# Nanobody design review: an NTF2 domain-containing protein from Agaricineae

The target was an NTF2 domain-containing protein from Agaricineae.

Target sequence, possibly a single domain of the protein: MPPNSLPTFSHQKSLKESESTMSAAIVLPTLTNWTKNHITAIFQATNKADFTSSINAFLSDKASITLNGVKTSRAEFVSKVQAEKFDESGAVVSFISAVEVPKDGEQPVVAGSVGVSYNAIVAEGIVIRDAAITRQVTASVNVVIEQDPDVPKPPPSPIHGFFDGRRVMSLNQVSIEGPVPTQSA

Starting nanobody, numbered sequentially along the chain: QVQLQESGGGLVQPGGSLRLSCAASGFTIDKNRMYWVRQAPEKGLEWVSTISAFGGSTYYADSVKGRFTVSRDNAKNTLYLQMNSLKPEDAAQYYCAKNKGGFSSSGDYYRGQGTQVTVSS

The predicted pose of the binder on its target:
């Protein structure tokens, strides 16, 4: 009764592949990179399923949200983001600055606060004269990130990918949209 | 069922003004990005103006900027285009439009039958 072939790391494969596998099992992205990656994924979504997945990977079900000084339900915020981001083209997101304050400096990736500012170039949902009309969203957003206890934790296993149960519990965003600035000569 | 009905077009002299209306049903206009587009005879569609969802940020084609103003009345579920200082090149069939939703292909939109604006000397 031979066992099925098990996955093996060949020592003739690159050391980078071996190291990456072991490193990924230990290290989560920083709070700042986590935040940037999720904001980017939301803007880059090109279908409803990916958009919904990206939102749920970012916001806790119980997230409290303030948008331009107004308390906003999670459902209303998601509806607004969806209404503003709308075609199968991705958006281009450029981050301007970031500030990170871990809750516990000895565990800097577990929980904390992140402030980011960014621009996003978003196409309009109407194509005129064979060209997309674009606009720029400029935003400053502060998030509080914690381990969300409502996210199920998989059992420990070497065959699982790394688990990331971090979610935004509080989001405060100020944003405006306008024409894409022209570059000065 | 989404429906859009434009009205308020007519004949004006150069320099005159018109206010177009777009009555909407089947959706709430303040929760949707809304557009004005126009089409002159034997020409393609031309984008005129956009008003964003919720916040009401407004955008205009260079050819109409400073002369046209888009607005909406949420209580009447109606979009407006105030057109001032009209020029002969503004003569066109005007449509209000809304895309069909989020992640549709570019160019998928609802529009009404349009309203004709004629500018004659």

All structures and binding outcomes described here came from computation, and none was measured.

## Design 1: Phe103 to Gly

Mutating Phe103 to Gly in the binder's CDR3 weakened the modelled interaction. The phenyl ring had rested against the target's Ala45, Thr46, Asn47, Lys48 and Phe51. The variant could not be placed reliably, but glycine has no side chain to cover that patch, which probably explained the loss. The starting nanobody remained the running best.

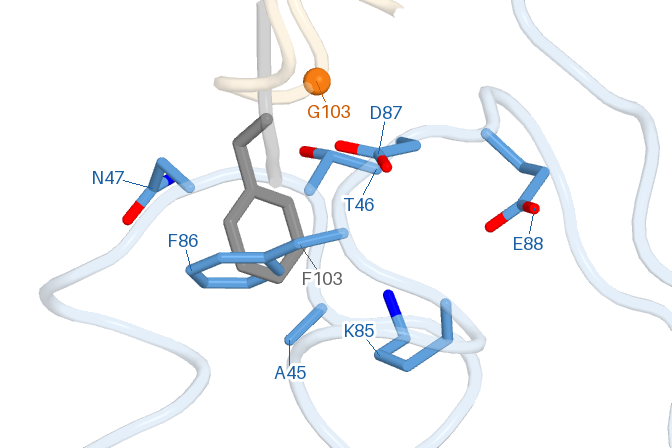
Phe103 to Gly, with the old side chain in gray, the new residue in orange and target residues in blue, including Ala45, Thr46 and Asn47. The close-ups each come from a single predicted structure, whose polar contacts are dashed; the text goes by what most predictions agree on, which may be fewer bonds.

## Design 2: Phe54 to Asn

Computed binding went down when Phe54 in CDR2 became Asn, and the mutation was dropped. The ring had lain against Lys80 in a target helix, while the asparagine variant had no dependable binding geometry. Lysine's long hydrocarbon stem may suit a broad ring better than a short, polar amide.

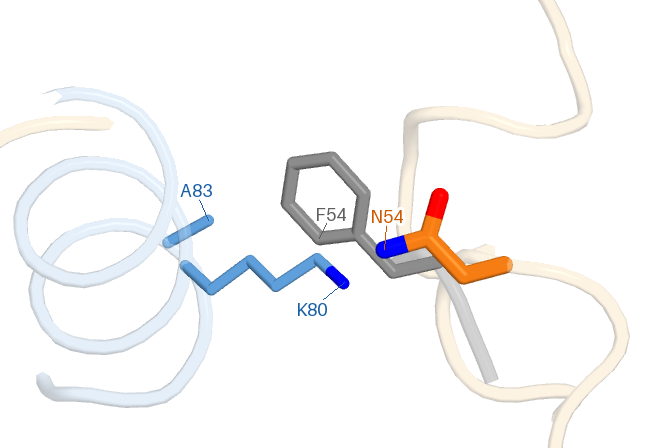
Phe54 to Asn, beside the target's Lys80 and Ala83.

## Design 3: Tyr35 to His

Changing Tyr35 to His in CDR1 left computed binding about the same. Tyrosine had hydrogen-bonded to the target's Glu124 and the backbone of Gly125, and had packed against Glu124 and Ile126. Histidine kept the packing without the hydrogen bonds, suggesting that a ring against this loop mattered more than those bonds did. The running best retained Tyr35.

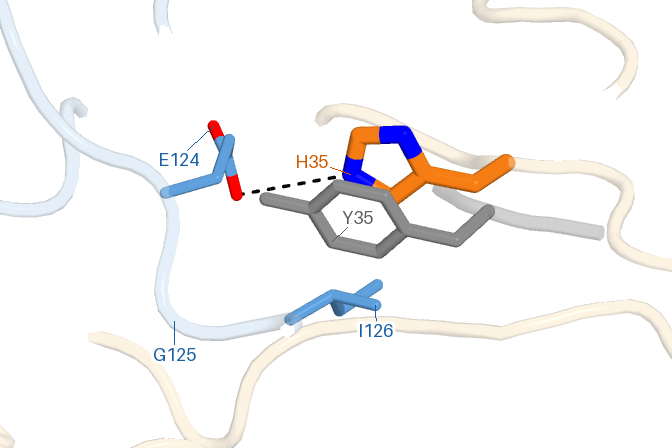
Tyr35 to His, with target residues Glu124, Gly125 and Ile126.

## Design 4: Phe54 to Tyr and Ser106 to Pro

With Phe54 to Tyr in CDR2 and Ser106 to Pro in CDR3 made together, the modelled interface improved. Tyr54 preserved the ring contact with the target's Lys80. Ser106 had only grazed target residues Asp87, Gly125 and Val127, and Pro106 made similarly faint contact with Asp87 and Glu88. Elsewhere, the binder's Tyr35 gained packing against target Gly125, while its Tyr59 lost a hydrogen bond to the backbone of target Glu177.

Proline may have stiffened CDR3, but the contacts offered no clear explanation, and neither mutation could be credited alone. Both were carried forward in the new running best.

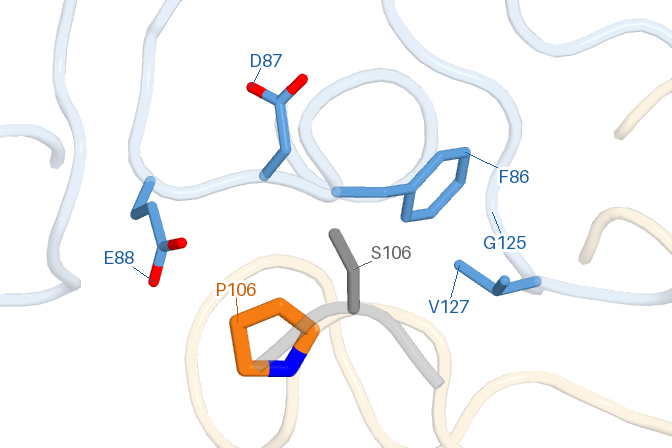
Ser106 to Pro, near the target's Asp87, Glu88, Gly125 and Val127.

## Design 5: Phe103 to Gly, alongside Tyr54 and Pro106

Phe103 to Gly, repeated on the new running best, gave a far poorer predicted binder. The ring had been touching the target's Lys85 as well as the patch from Ala45 to Lys48 and Phe51. Without it, the complex again had no trustworthy arrangement, so Tyr54 and Pro106 apparently could not compensate. Phe103 stayed.

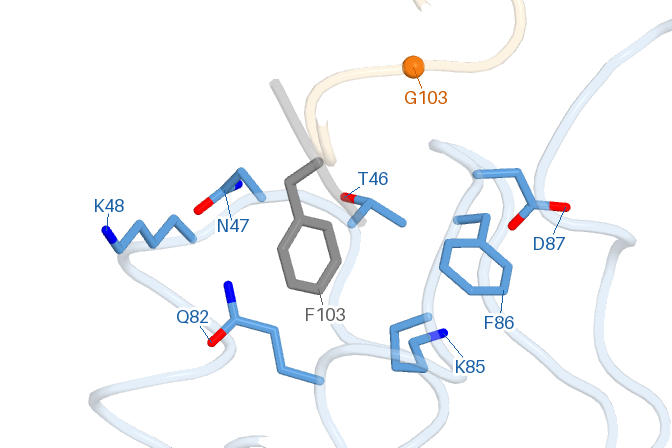
Phe103 to Gly, with the variant superimposed on the earlier design's pose near target Thr46, Asn47, Lys48 and Lys85.

## Design 6: Gly102 to Gln

The modelled interaction became much stronger when Gly102 in CDR3 was mutated to Gln. In the running best, glycine had merely brushed the target's Gln82, Lys85 and Phe86, whereas glutamine packed against the helical residues Gln82 and Ala83. The backbone of binder Ala53 also gained a hydrogen bond to target Glu84, and binder Phe103 formed a backbone-to-backbone hydrogen bond with target Lys85.

The added side chain plausibly filled empty space beside the helix and helped seat both CDR2 and CDR3. This design became the running best.

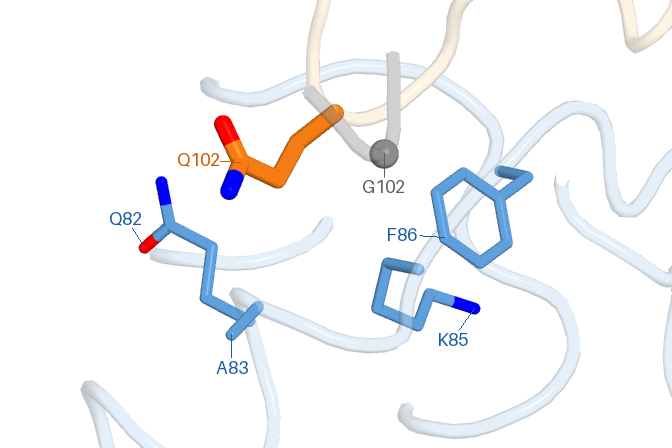
Gly102 to Gln, with the target's Gln82, Ala83, Lys85 and Phe86.

## Design 7: Lys31 to Trp

Lys31 to Trp in CDR1 sent computed binding sharply down and was discarded. Lysine had made only glancing contact with the target's Ala83, and the variant's placement was uncertain. The bulky indole might have disturbed the binder's loop, but the contacts did not explain so large a loss.

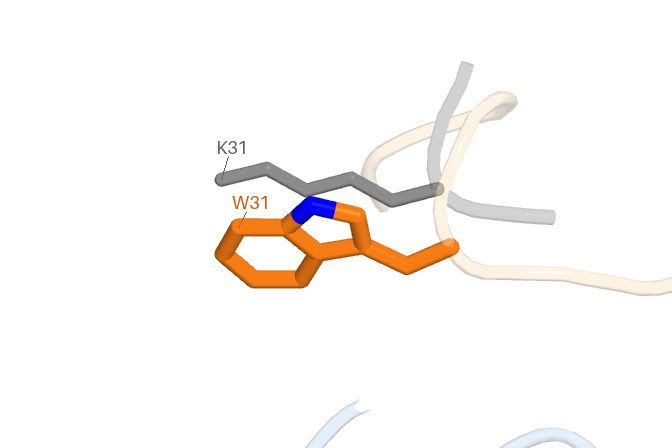
Lys31 to Trp, with no target residue close enough to be drawn.

## Design 8: Tyr35 to Gln

After Tyr35 was changed to Gln, the modelled interface deteriorated severely. Tyrosine had hydrogen-bonded to the target's Glu124 and Gly125 backbone while lying against Gly125 and Ile126. No reliable complex emerged with glutamine. Since histidine had been tolerated in an earlier background, the likely requirement was a flat aromatic surface, which a flexible amide lacks despite its capacity for hydrogen bonding. Tyr35 was kept.

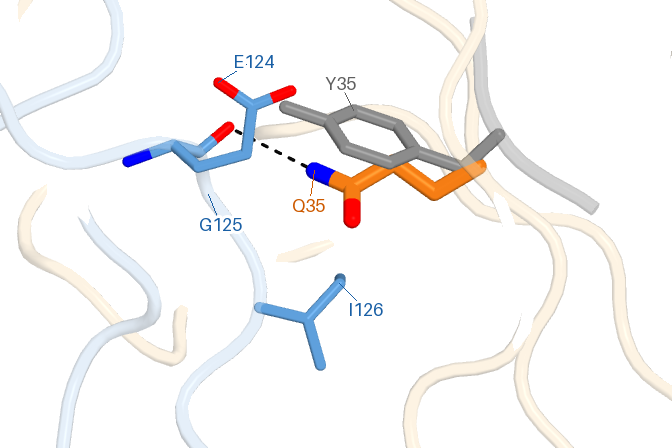
Tyr35 to Gln, beside target residues Glu124, Gly125 and Ile126.

## Design 9: Phe103 to Trp

Mutating Phe103 to Trp produced a poorer predicted binder. Tryptophan still met the target's Thr46, Asn47, Lys48, Phe51 and Lys85, but lost the contact with Ala45 and the backbone hydrogen bond to Lys85. Framework Trp47 of the binder gained packing against target Ile133. The larger ring system at 103 may have fitted only by displacing the backbone, and the running best kept phenylalanine.

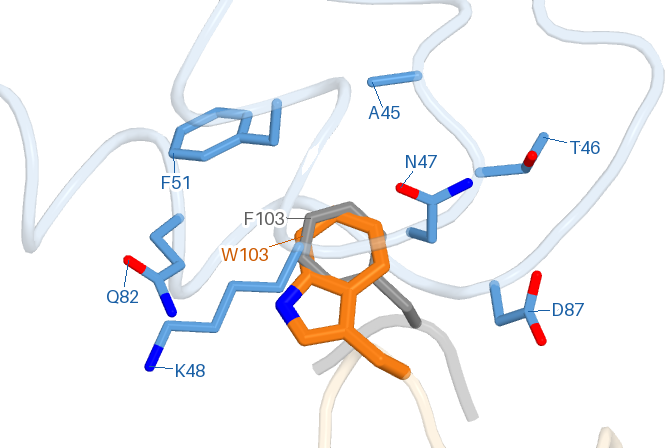
Phe103 to Trp, among target residues including Ala45, Thr46, Asn47, Lys48 and Phe51.

## Design 10: Ser57 to Thr

Computed binding went up with Ser57 to Thr in CDR2. Serine had scarcely reached Glu177 on a target strand, whereas threonine packed against it. Threonine retains the hydroxyl and adds a methyl group, which probably closed a small gap. The mutation joined the running best.

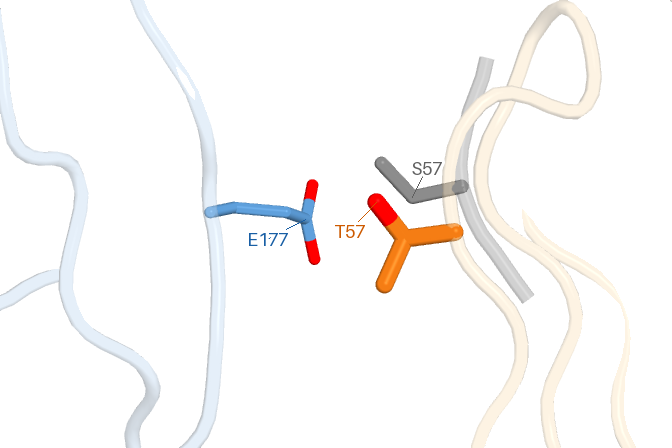
Ser57 to Thr, next to the target's Glu177.

## Design 11: Ser52 to Asn

Ser52 to Asn in CDR2 made the modelled interaction much weaker. Serine had only skimmed the target's Glu84 and Glu177, and the variant could not be positioned with confidence. Both glutamates formed salt bridges with the binder's Arg33, so a larger neighbor may have crowded that network, although no contact demonstrated this. Ser52 was retained.

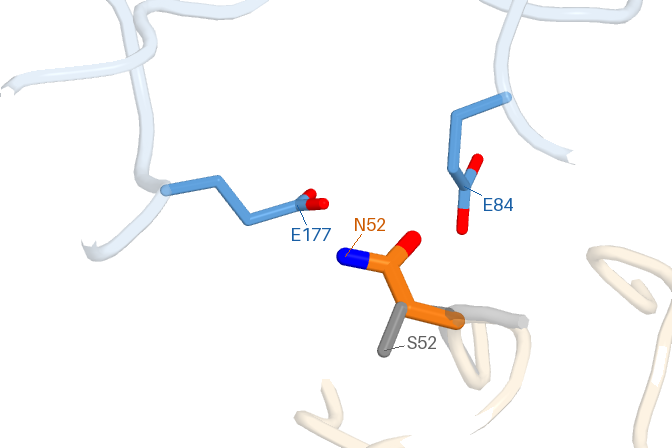
Ser52 to Asn, with the variant overlaid on the earlier design's pose beside target Glu84 and Glu177.

## Design 12: Asn99 to Lys and Pro106 to Ser

Combining Asn99 to Lys with Pro106 to Ser, both in CDR3, yielded a far poorer predicted binder. Asn99 had packed against the target's Phe86 and Gly125 and hydrogen-bonded to the Gly125 backbone. Lys99 instead bonded to the Phe86 backbone and leaned on Ile126. Pro106 had by now settled against target Asp87, Ile126 and Val127, sharing a backbone hydrogen bond with Val127. Ser106 kept only the Val127 packing and made new hydrogen bonds to Glu88 and Gly125.

The binder's Tyr35, Trp47 and Tyr59 gained some packing, but target Glu84 lost its salt bridge and packing with binder Arg33, along with its hydrogen bond to binder Ala53. Those losses may have outweighed the new contacts, though the mutations' separate effects were unresolved. Neither was carried forward.

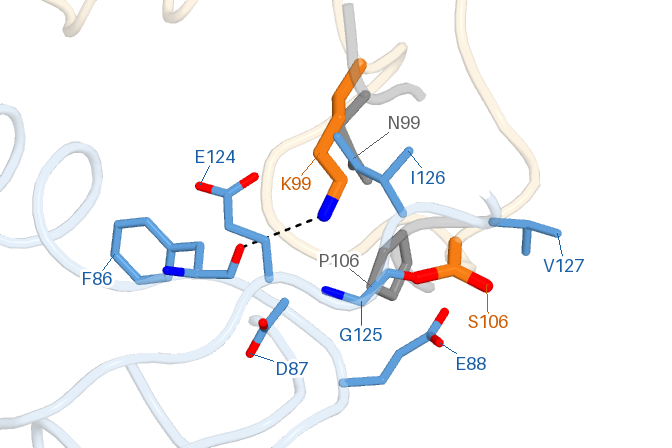
Asn99 to Lys and Pro106 to Ser, with target residues Phe86 through Glu88 and Glu124 through Val127.

## Design 13: Tyr59 to Glu

The modelled interface deteriorated greatly on mutating Tyr59 to Glu in CDR2. Tyrosine had hydrogen-bonded to the target's Glu177 and lain along Glu177, Gly178 and Pro179. The variant gave no dependable structure for the complex, but removing the ring and putting a negative charge near Glu177 were both plausible penalties. The running best was unchanged.

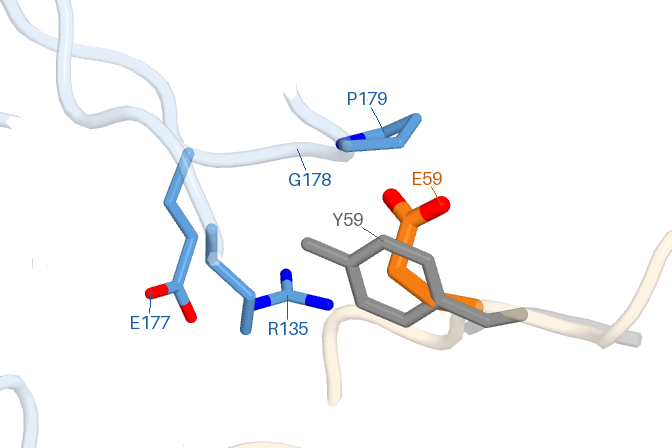
Tyr59 to Glu, near the target's Arg135, Glu177, Gly178 and Pro179.

## Design 14: Phe103 to Ser

With Phe103 to Ser, computed binding fell steeply. Serine held no stable contact with the target, giving up the ring's packing and the backbone hydrogen bond to target Lys85, and the binder shifted. It gained packing against target Glu124, Ile133 and Arg135 but lost packing contacts at Ala131, Glu84 and Glu177. This suggested that Phe103, which was retained, helped orient the whole nanobody.

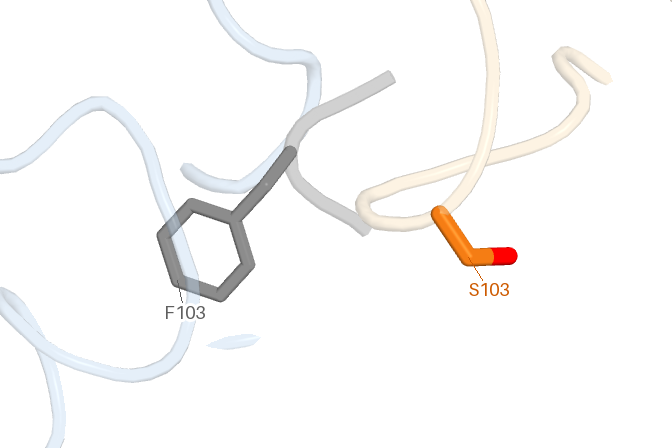
Phe103 to Ser, with the old binder superimposed on the new pose and no target residue near enough to be drawn.

## Design 15: Phe103 to Leu

Changing Phe103 to Leu greatly weakened the modelled interaction. Phenylalanine had spanned the target surface formed by Ala45 through Lys48, Phe51 and Lys85, whereas the leucine variant had no reliable placement. Hydrophobicity alone therefore seemed insufficient, perhaps because a branched side chain could not reproduce the ring's flat face and reach. The mutation was dropped.

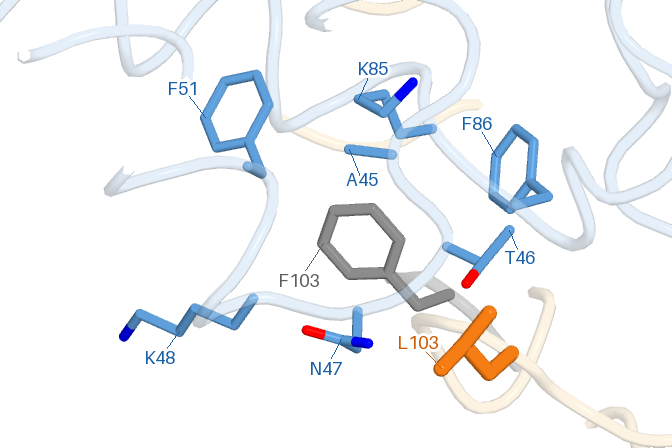
Phe103 to Leu, with the variant overlaid on the earlier design's pose near target Ala45 through Lys48, Phe51 and Lys85.

## The final design and what the predictions favored

Design 10 was the best overall and a far better predicted binder than the starting nanobody, with a confidently modelled interface. It carried Phe54 to Tyr, Ser57 to Thr, Gly102 to Gln and Ser106 to Pro.

Final sequence: QVQLQESGGGLVQPGGSLRLSCAASGFTIDKNRMYWVRQAPEKGLEWVSTISAYGGTTYYADSVKGRFTVSRDNAKNTLYLQMNSLKPEDAAQYYCAKNKGQFSSPGDYYRGQGTQVTVSS

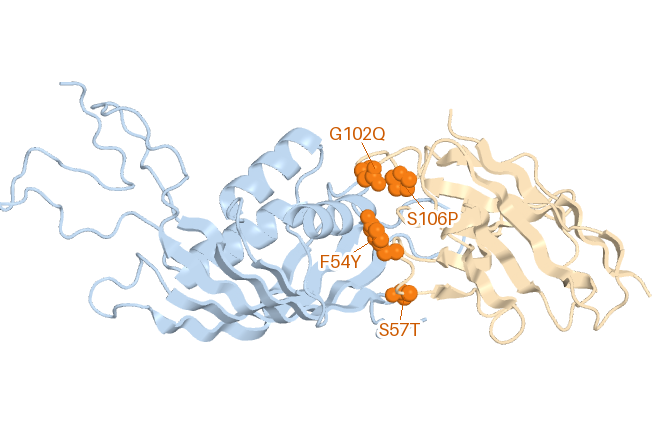
The whole final complex, with the target in pale blue, the binder in pale orange and side chains that differ from the start as orange spheres.

In CDR3, the predictions favored phenylalanine at 103 for the target patch around Ala45 and Phe51, over glycine, serine, leucine and tryptophan. They strongly favored glutamine over glycine at 102, against the target's Gln82 and Ala83. The binder's Asn99 and Pro106 engaged the target loops around Phe86 and Gly125, although neither position was tested alone.

In the other binder loops, the models preferred aromatic rings at 35, 54 and 59, facing target Ile126, Lys80 and Glu177 respectively, with a small serine at 52 and threonine at 57. Binder Arg33 formed salt bridges with target Glu84, Glu124 and Glu177, while the hydrophobic framework residues Val37, Leu45 and Trp47 met target Ile128. These positions were never mutated, so their importance rested on contacts alone.

The predictions argued against swapping the interface rings for amides or small residues, adding bulk at binder positions 31 or 52, placing an acid at 59, or pairing Lys99 with Ser106. Overall, they favored keeping the aromatic contacts and the Arg33 salt bridges while adding modest packing at 57 and 102.